Target, an ACT domain-containing protein from Alphaproteobacteria: MATSNTNTGEAGTPENDGAPPVACFSVLTEADPSAVPRVLEIFALRDLIPSQIHVTRSGGDNVRAPESELTIDVQVSGVGRDASEAIARKLRAIICVHSVLTSERQPHSSL

Starting binder, a nanobody: QVQLQESGGGLVQPGGSLRLSCAASGTIVSLVIMGWYRQAPGKERELVASIGPSGSTDYAESVEGRFTISRDNVKNTLYLQMNSLKPEDTAMYYCRDLRTRSWGQGTQVTVSS

A model of the two together, with the target as the first chain:
């Protein structure tokens, strides 16, 4: 099935540099020991190797552990819009996940 | 090192069912991401189904609801149950350990109409 007249919300310029865009996922979770492995498994099950993974814990310490949160930022190249939406749906289905934001960035900032 | 032996392919009518098997050695199917790929004539290999150590699965949209990936940890064997087969499912099917990028020999599935 060739590309149809799809209405993309992204303002990418795929013909300008030839490099594929980077799909970015920002996953907000409870500070659950299983959260990071479960989030990353979603990408592994699709045979994807993220280019960057950043995990930050905020909002708590040992005394306030139930109130703390994790932000798990995953970047992966070569993932189309349909695949990104499917990944986001799977991530949102994980019990400890509060929200998933998706975005797309250009691989070259100096261009 | 990692060796994968697919079996269970064959000729089947549309709407029929087949169960593919993949006997593995050199890897433990319950500790890695395992997957089934297929390659139809003139097309690239595509990931059809995968299963991870947690038991979580993922499926290509074209097969979801019809195919089921599973494993037998005692026999160290991966399975793909294929129901409601369609002519477009005709392909060579490969078992794979996604970690090592090892491929099996493949088993042919032909759905004739």
């Amino acid at each position: 099935m060739a590309t149809s007249n799809t209405n993309t919300g992204e303002a990418g310029t795929p013909e300008n540099d030839g490099a594929p865009p980077v799909a970015c996922f920002s996953v907000l979770t409870e500070a659950d020991p299983s959260a990071v492995p479960r989030v990353l498994e979603i990408f592994a099950l699709r045979d994807l190797i993220p280019s960057q993974i950043h995990v930050t814990r905020s909002g708590g310490d040992n005394v306030r552990a139930p109130e703390s949160e994790l932000t798990i930022d995953v970047q992966v190249s070569g993932v189309g819009r349909d695949a990104s939406e499917a990944i986001a749906r799977k991530l949102r289905a994980i019990i400890c996940v509060h929200s998933v934001l998706t975005s797309e960035r250009q691989p070259h900032s100096s261009l | 090192q990692v060796q994968l032996q697919e079996s269970g392919g064959g000729l089947v009518q549309p709407g029929g069912s087949l169960r593919l098997s993949c006997a593995a050695s050199g890897t433990i199917v319950s500790l890695v991401i395992m997957g089934w790929y297929r390659q139809a004539p003139g097309k690239e290999r595509e990931l059809v189904a995968s299963i991870g150590p947690s038991g979580s699965t993922d499926y290509a949209e074209s097969v979801e609801g019809r195919f089921t990936i599973s494993r037998d940890n005692v026999k160290n064997t991966l399975y793909l149950q294929m129901n409601s087969l369609k002519p477009e499912d005709t392909a060579m099917y490969y078992c794979r350990d996604l970690r090592t990028r090892s491929w099996g020999q493949g088993t042919q599935v032909t759905v004739s109409s």

The target's site is mostly helical. Pro37, Ile42, Ala44, Leu45 and Ile94 offer nonpolar surface among the charged Arg38, Glu41, Arg46, Asp47 and Lys90. The binder's CDR2 meets target Glu41, Leu45, Arg46 and Lys90, its CDR1 rests on Ala44 and Leu45, and its CDR3 gathers around Asp47 in an adjoining loop. Numbering is sequential along each chain and follows no antibody scheme.

All structures and binding outcomes here are computed predictions, not measurements. Each round makes one mutation in the incumbent, the best design so far.

Round 1. Is predicted binding diminished in the S54D variant?

Result: Yes, severely. Binder Ser54, in CDR2, hydrogen-bonds to target Glu41, and with aspartate there the complex cannot be modelled reliably. Repulsion between two neighbouring carboxylates is a likely cause. Ser54 stays.

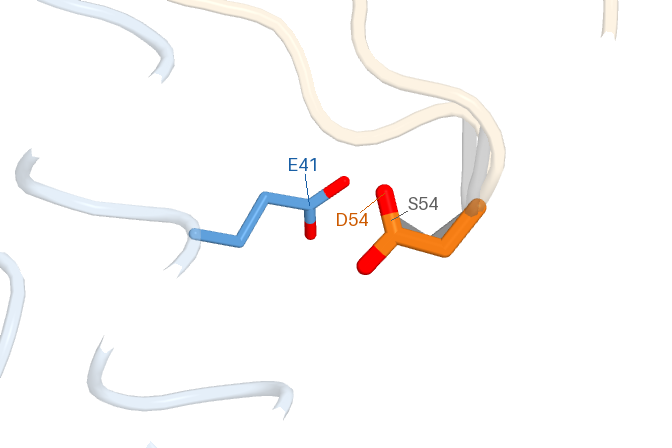
S54D laid onto the earlier pose near target Glu41, with the old side chain gray, the new one orange and target residues blue. In every panel, a dashed line is a polar contact in that particular model; the text follows the consensus of the predictions, so the two can differ.

Round 2. Is S54F a predicted improvement over the incumbent?

Result: No, it is on par. Phenylalanine lies against target Pro37, Arg38 and Glu41, with a backbone hydrogen bond to Glu41. Elsewhere, binder Arg96 loses its salt bridge to target Asp47, so gains and losses may cancel. The mutation is not kept.

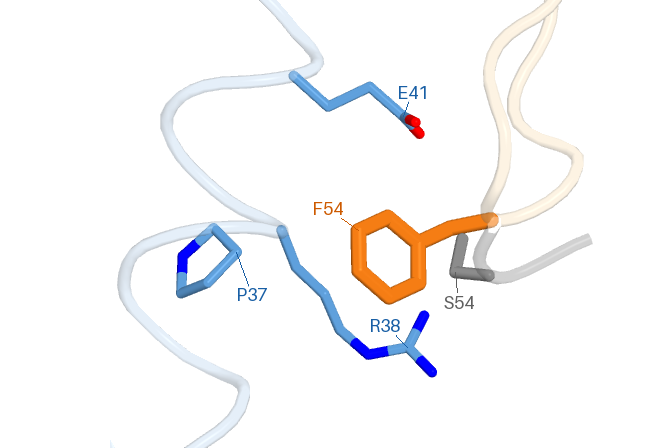
S54F with target Pro37, Arg38 and Glu41.

Round 3. Is it correct to say that G52H outperforms the incumbent in modelled binding?

Result: Incorrect; it underperforms by a wide margin. Binder Gly52, in CDR2, only grazes target Glu41 and Leu45, and the histidine variant finds no dependable placement. There may be no room for a ring, or the loop may need glycine's backbone freedom. Gly52 stays.

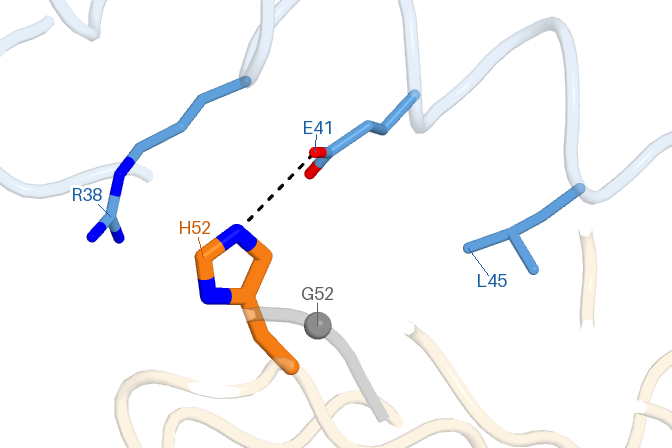
G52H with target Arg38, Glu41 and Leu45.

Round 4. True or false: S56L would boost the binder's predicted affinity.

Result: False; it stays about level. Binder Ser56, also in CDR2, hydrogen-bonds to target Glu41, whereas leucine simply rests against that residue. The exchange appears even, and the starting design remains the incumbent.

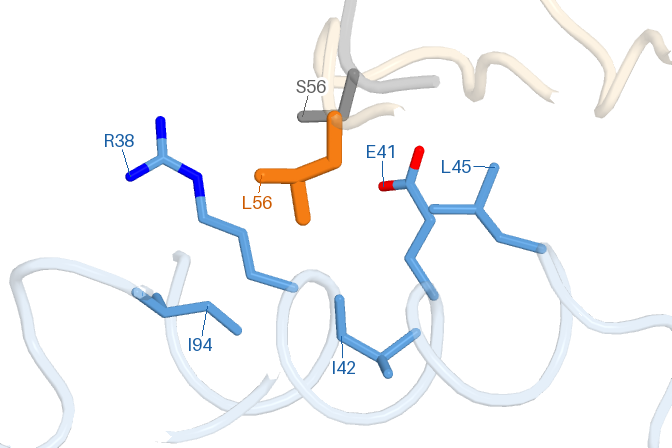
S56L with target Arg38, Glu41, Ile42, Leu45 and Ile94.

Round 5. Where does S56Y land relative to the incumbent in predicted binding?

Result: Above it. Tyrosine gives up serine's hydrogen bond to target Glu41 and reaches target Arg38. An aromatic face suits arginine's long chain and flat, charged tip, which may explain the gain. S56Y is carried forward.

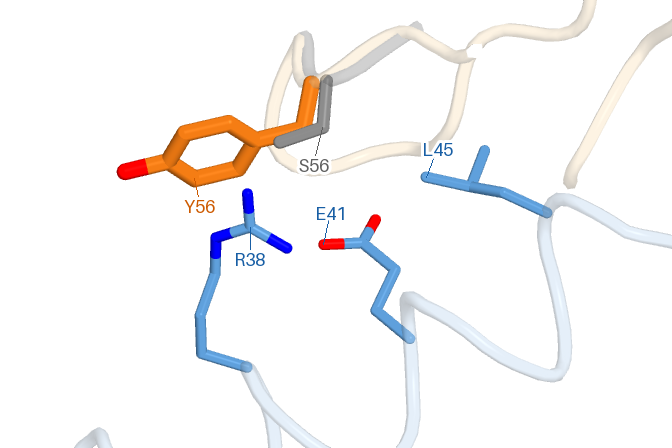
S56Y with target Arg38, Glu41 and Leu45.

Round 6. Is computed binding diminished in the Y56I variant?

Result: Yes, diminished. The side chain's contact shifts from target Arg38 to Leu45. Isoleucine is shorter and branched, and together with round 4 this suggests that nonpolar character alone cannot replace the ring. Tyr56 stays.

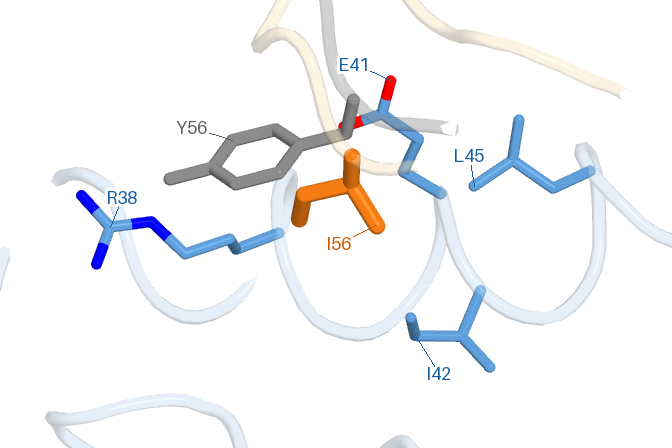
Y56I with target Arg38, Glu41, Ile42 and Leu45.

Round 7. Is Y56F expected to be an improvement over the incumbent?

Result: No, it is on par. Phenylalanine keeps the contact with target Arg38 and adds Glu41, Ile42 and Ile94. Target Glu41 also gains contact with binder Ile33 and a backbone hydrogen bond with binder Ser54. These additions bring no clear benefit, but the tie suggests that the ring matters more than the hydroxyl. Tyr56 is retained.

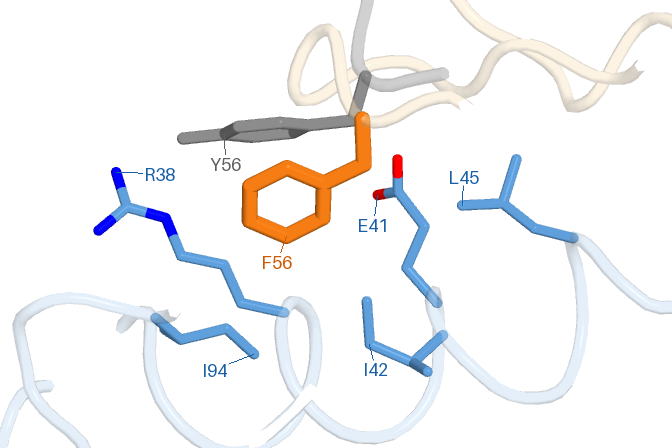
Y56F with target Arg38, Glu41, Ile42, Leu45 and Ile94.

Round 8. Is it correct to say that S54K outperforms the incumbent in predicted binding?

Result: Incorrect; it falls far behind. Lysine might seem a natural partner for target Glu41, to which serine hydrogen-bonds, yet no trustworthy complex emerges. Nearby target Arg38 may repel it, or burying a charge of either sign may be costly here. Ser54 stays.

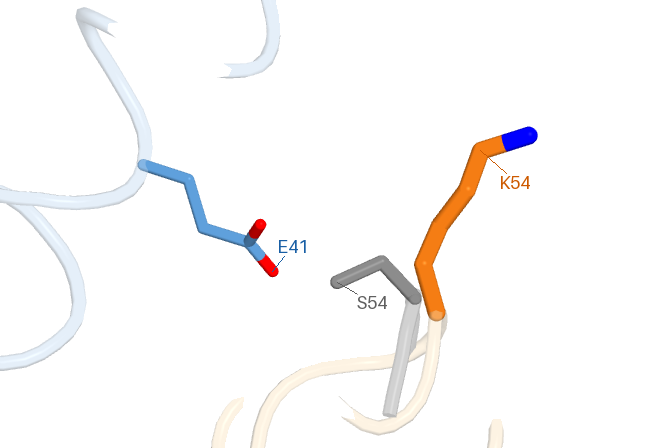
S54K laid onto the earlier pose, with target Glu41.

Round 9. True or false: D58S would raise the modelled affinity.

Result: False; it drops sharply. Binder Asp58, in CDR2, lies against target Arg46 and forms salt bridges with Arg46 and Lys90. With serine, the binder's placement becomes uncertain, probably because this small, neutral side chain supplies neither the charge nor enough contact. Asp58 stays.

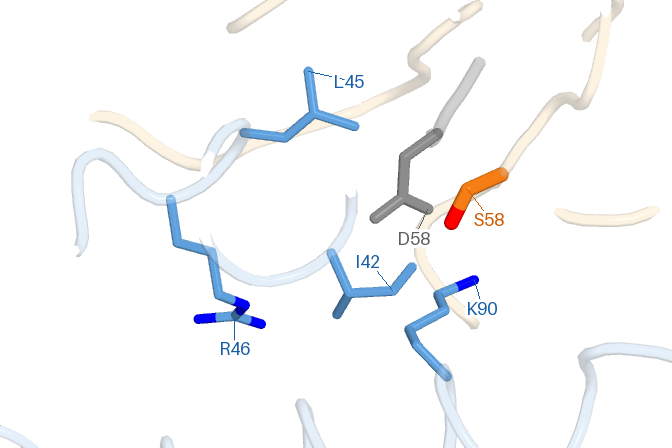
D58S with target Ile42, Leu45, Arg46 and Lys90.

Round 10. Where do the predictions place L98F relative to the incumbent?

Result: Above it. At this CDR3 position, both leucine and phenylalanine sit against target Asp47, while binder Tyr56 gains contact with target Glu41. The broader ring may seat the binder better, though the contacts do not settle the reason. L98F joins S56Y in the incumbent.

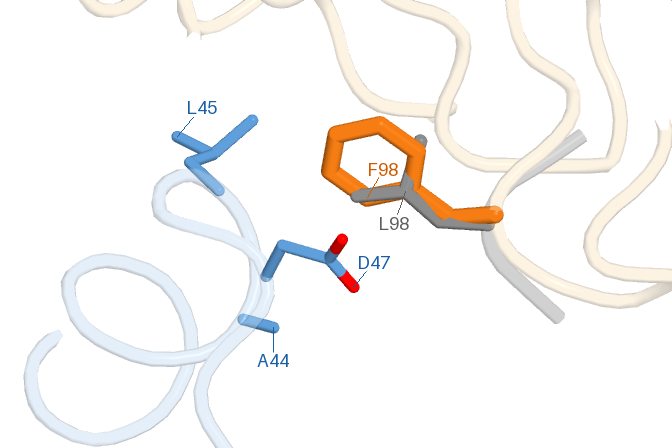
L98F with target Ala44, Leu45 and Asp47.

Round 11. Is binding predicted to diminish in the S50R variant?

Result: Yes, greatly. Binder Ser50, in CDR2, nestles against target Leu45 and hydrogen-bonds to its backbone. Arginine yields no credible bound arrangement, plausibly because it is too long for such a close approach. Ser50 stays.

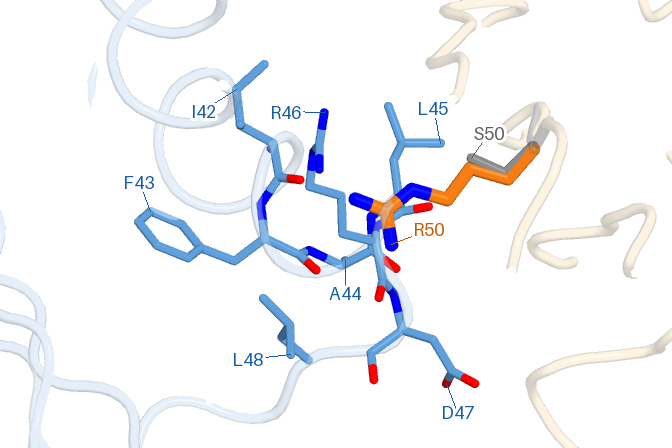
S50R laid onto the earlier pose, with target residues Ile42 through Leu48.

Round 12. Is D58L an improvement over the incumbent in computed binding?

Result: No, it is a step backward. Leucine preserves aspartate's contact with target Leu45 and Arg46 but loses the salt bridges to Arg46 and Lys90. The retained packing may explain why the setback is milder than serine's. Asp58 stays.

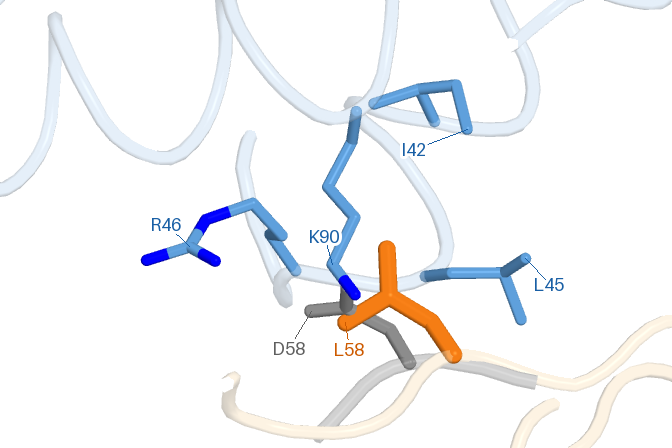
D58L with target Ile42, Leu45, Arg46 and Lys90.

Round 13. Is it correct to say that S54L is predicted to outperform the incumbent?

Result: Correct; it comes out ahead. Where serine offers a hydrogen bond to target Glu41, leucine covers Pro37, Arg38 and Glu41. Binder Leu54, Gly55 and Tyr56 now make backbone hydrogen bonds to Glu41, and binder Ile33 touches it too.

These gains apparently outweigh the loss of binder Tyr37's hydrogen bond to target Asp47, and of the salt bridges from binder Asp58 to target Lys90 and binder Glu61 to target Arg89. S54L is carried forward.

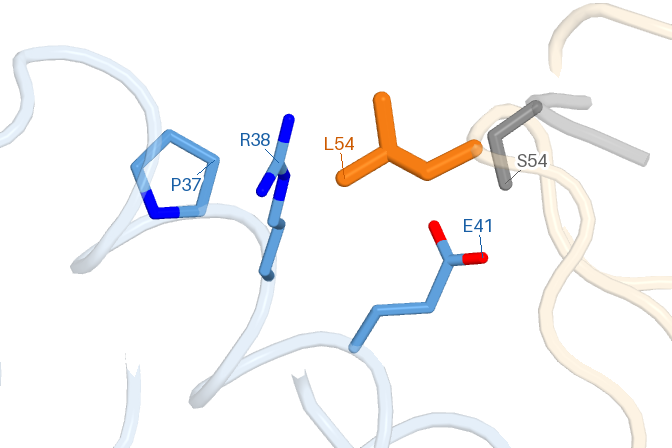
S54L with target Pro37, Arg38 and Glu41.

Round 14. True or false: L54F would boost the expected affinity.

Result: False; it stays about level. Phenylalanine covers the same target residues and keeps its backbone hydrogen bond to Glu41. Binder Tyr56 gains a hydrogen bond to target Arg38, but it and Gly55 lose their backbone bonds to Glu41, and binder Asp58 loses contact with target Leu45. Phenylalanine ties with serine in round 2, so its value may depend on the surrounding mutations. Leu54 stays.

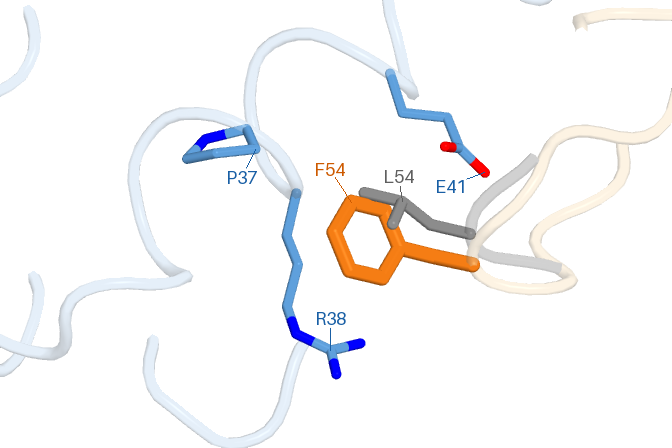
L54F with target Pro37, Arg38 and Glu41.

Round 15. Where does S50D land relative to the incumbent in modelled binding?

Result: Far below it. The variant has no reliable position on the target. Aspartate cannot donate a hydrogen bond as serine can, and it would put a charge against target Leu45. Either could upset the close fit. Ser50 stays.

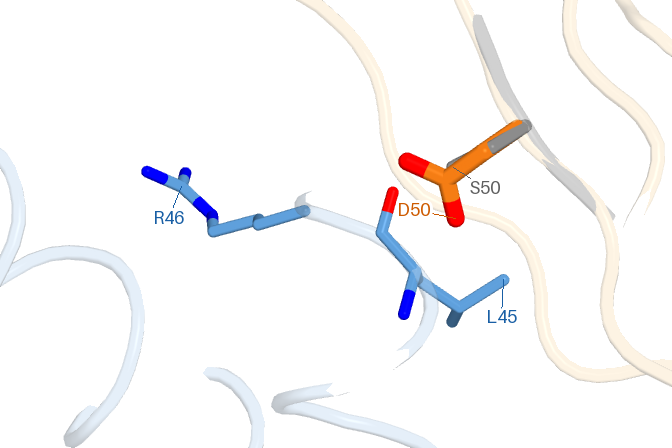
S50D laid onto the earlier pose, with target Leu45 and Arg46.

Round 16. Is predicted binding diminished in the Y56N variant?

Result: Yes, sharply. In the incumbent, binder Tyr56 spans target Arg38, Glu41, Ile42 and Ile94. Asparagine keeps the backbone hydrogen bond to Glu41 and adds one from its side chain, but no longer reaches Arg38 or Ile94. Binder Gly55 also loses its bond to Glu41. The new polar contact seems a poor substitute for the ring's coverage, and Tyr56 stays.

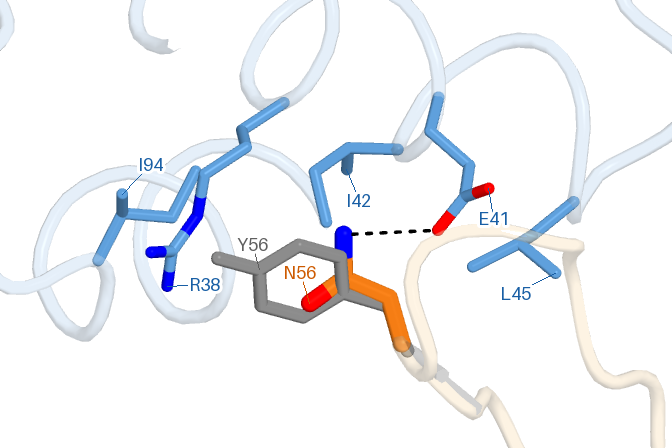
Y56N with target Arg38, Glu41, Ile42, Leu45 and Ile94.

The best design overall carries S54L, S56Y and L98F. It is predicted to bind far better than the starting nanobody, and its interface is modelled with confidence.

Final sequence: QVQLQESGGGLVQPGGSLRLSCAASGTIVSLVIMGWYRQAPGKERELVASIGPLGYTDYAESVEGRFTISRDNVKNTLYLQMNSLKPEDTAMYYCRDFRTRSWGQGTQVTVSS

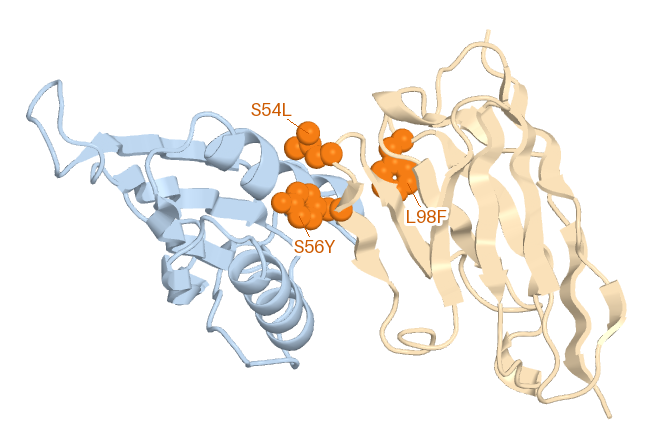
The whole final complex, with the target pale blue, the binder pale orange and side chains that differ from the start as orange spheres.

Against this target, the predictions favor a CDR2 that covers the helix with large, uncharged side chains while making backbone hydrogen bonds to target Glu41. Binder position 56 does best with an aromatic ring, tyrosine or phenylalanine, reaching target Arg38, Ile42 and Ile94. Position 54 suits leucine over target Pro37 and Arg38, with phenylalanine comparable in the final background.

Binder Asp58 supplies the favored negative charge opposite target Arg46, and Ser50 and Gly52 appear to need to stay small beside target Leu45. In CDR3, phenylalanine is preferred to leucine at position 98 against target Asp47, which also pairs with binder Arg96. Binder Ile33 adds packing on the helix and Thr57 a backbone hydrogen bond to target Lys90, though these two and Arg96 are untested by mutation.

The predictions disfavor a charge of either sign at binder position 50 or 54, a bulky histidine at 52, removal of the acid at 58, and replacement of the ring at 56 with a smaller side chain, even one that adds a hydrogen bond.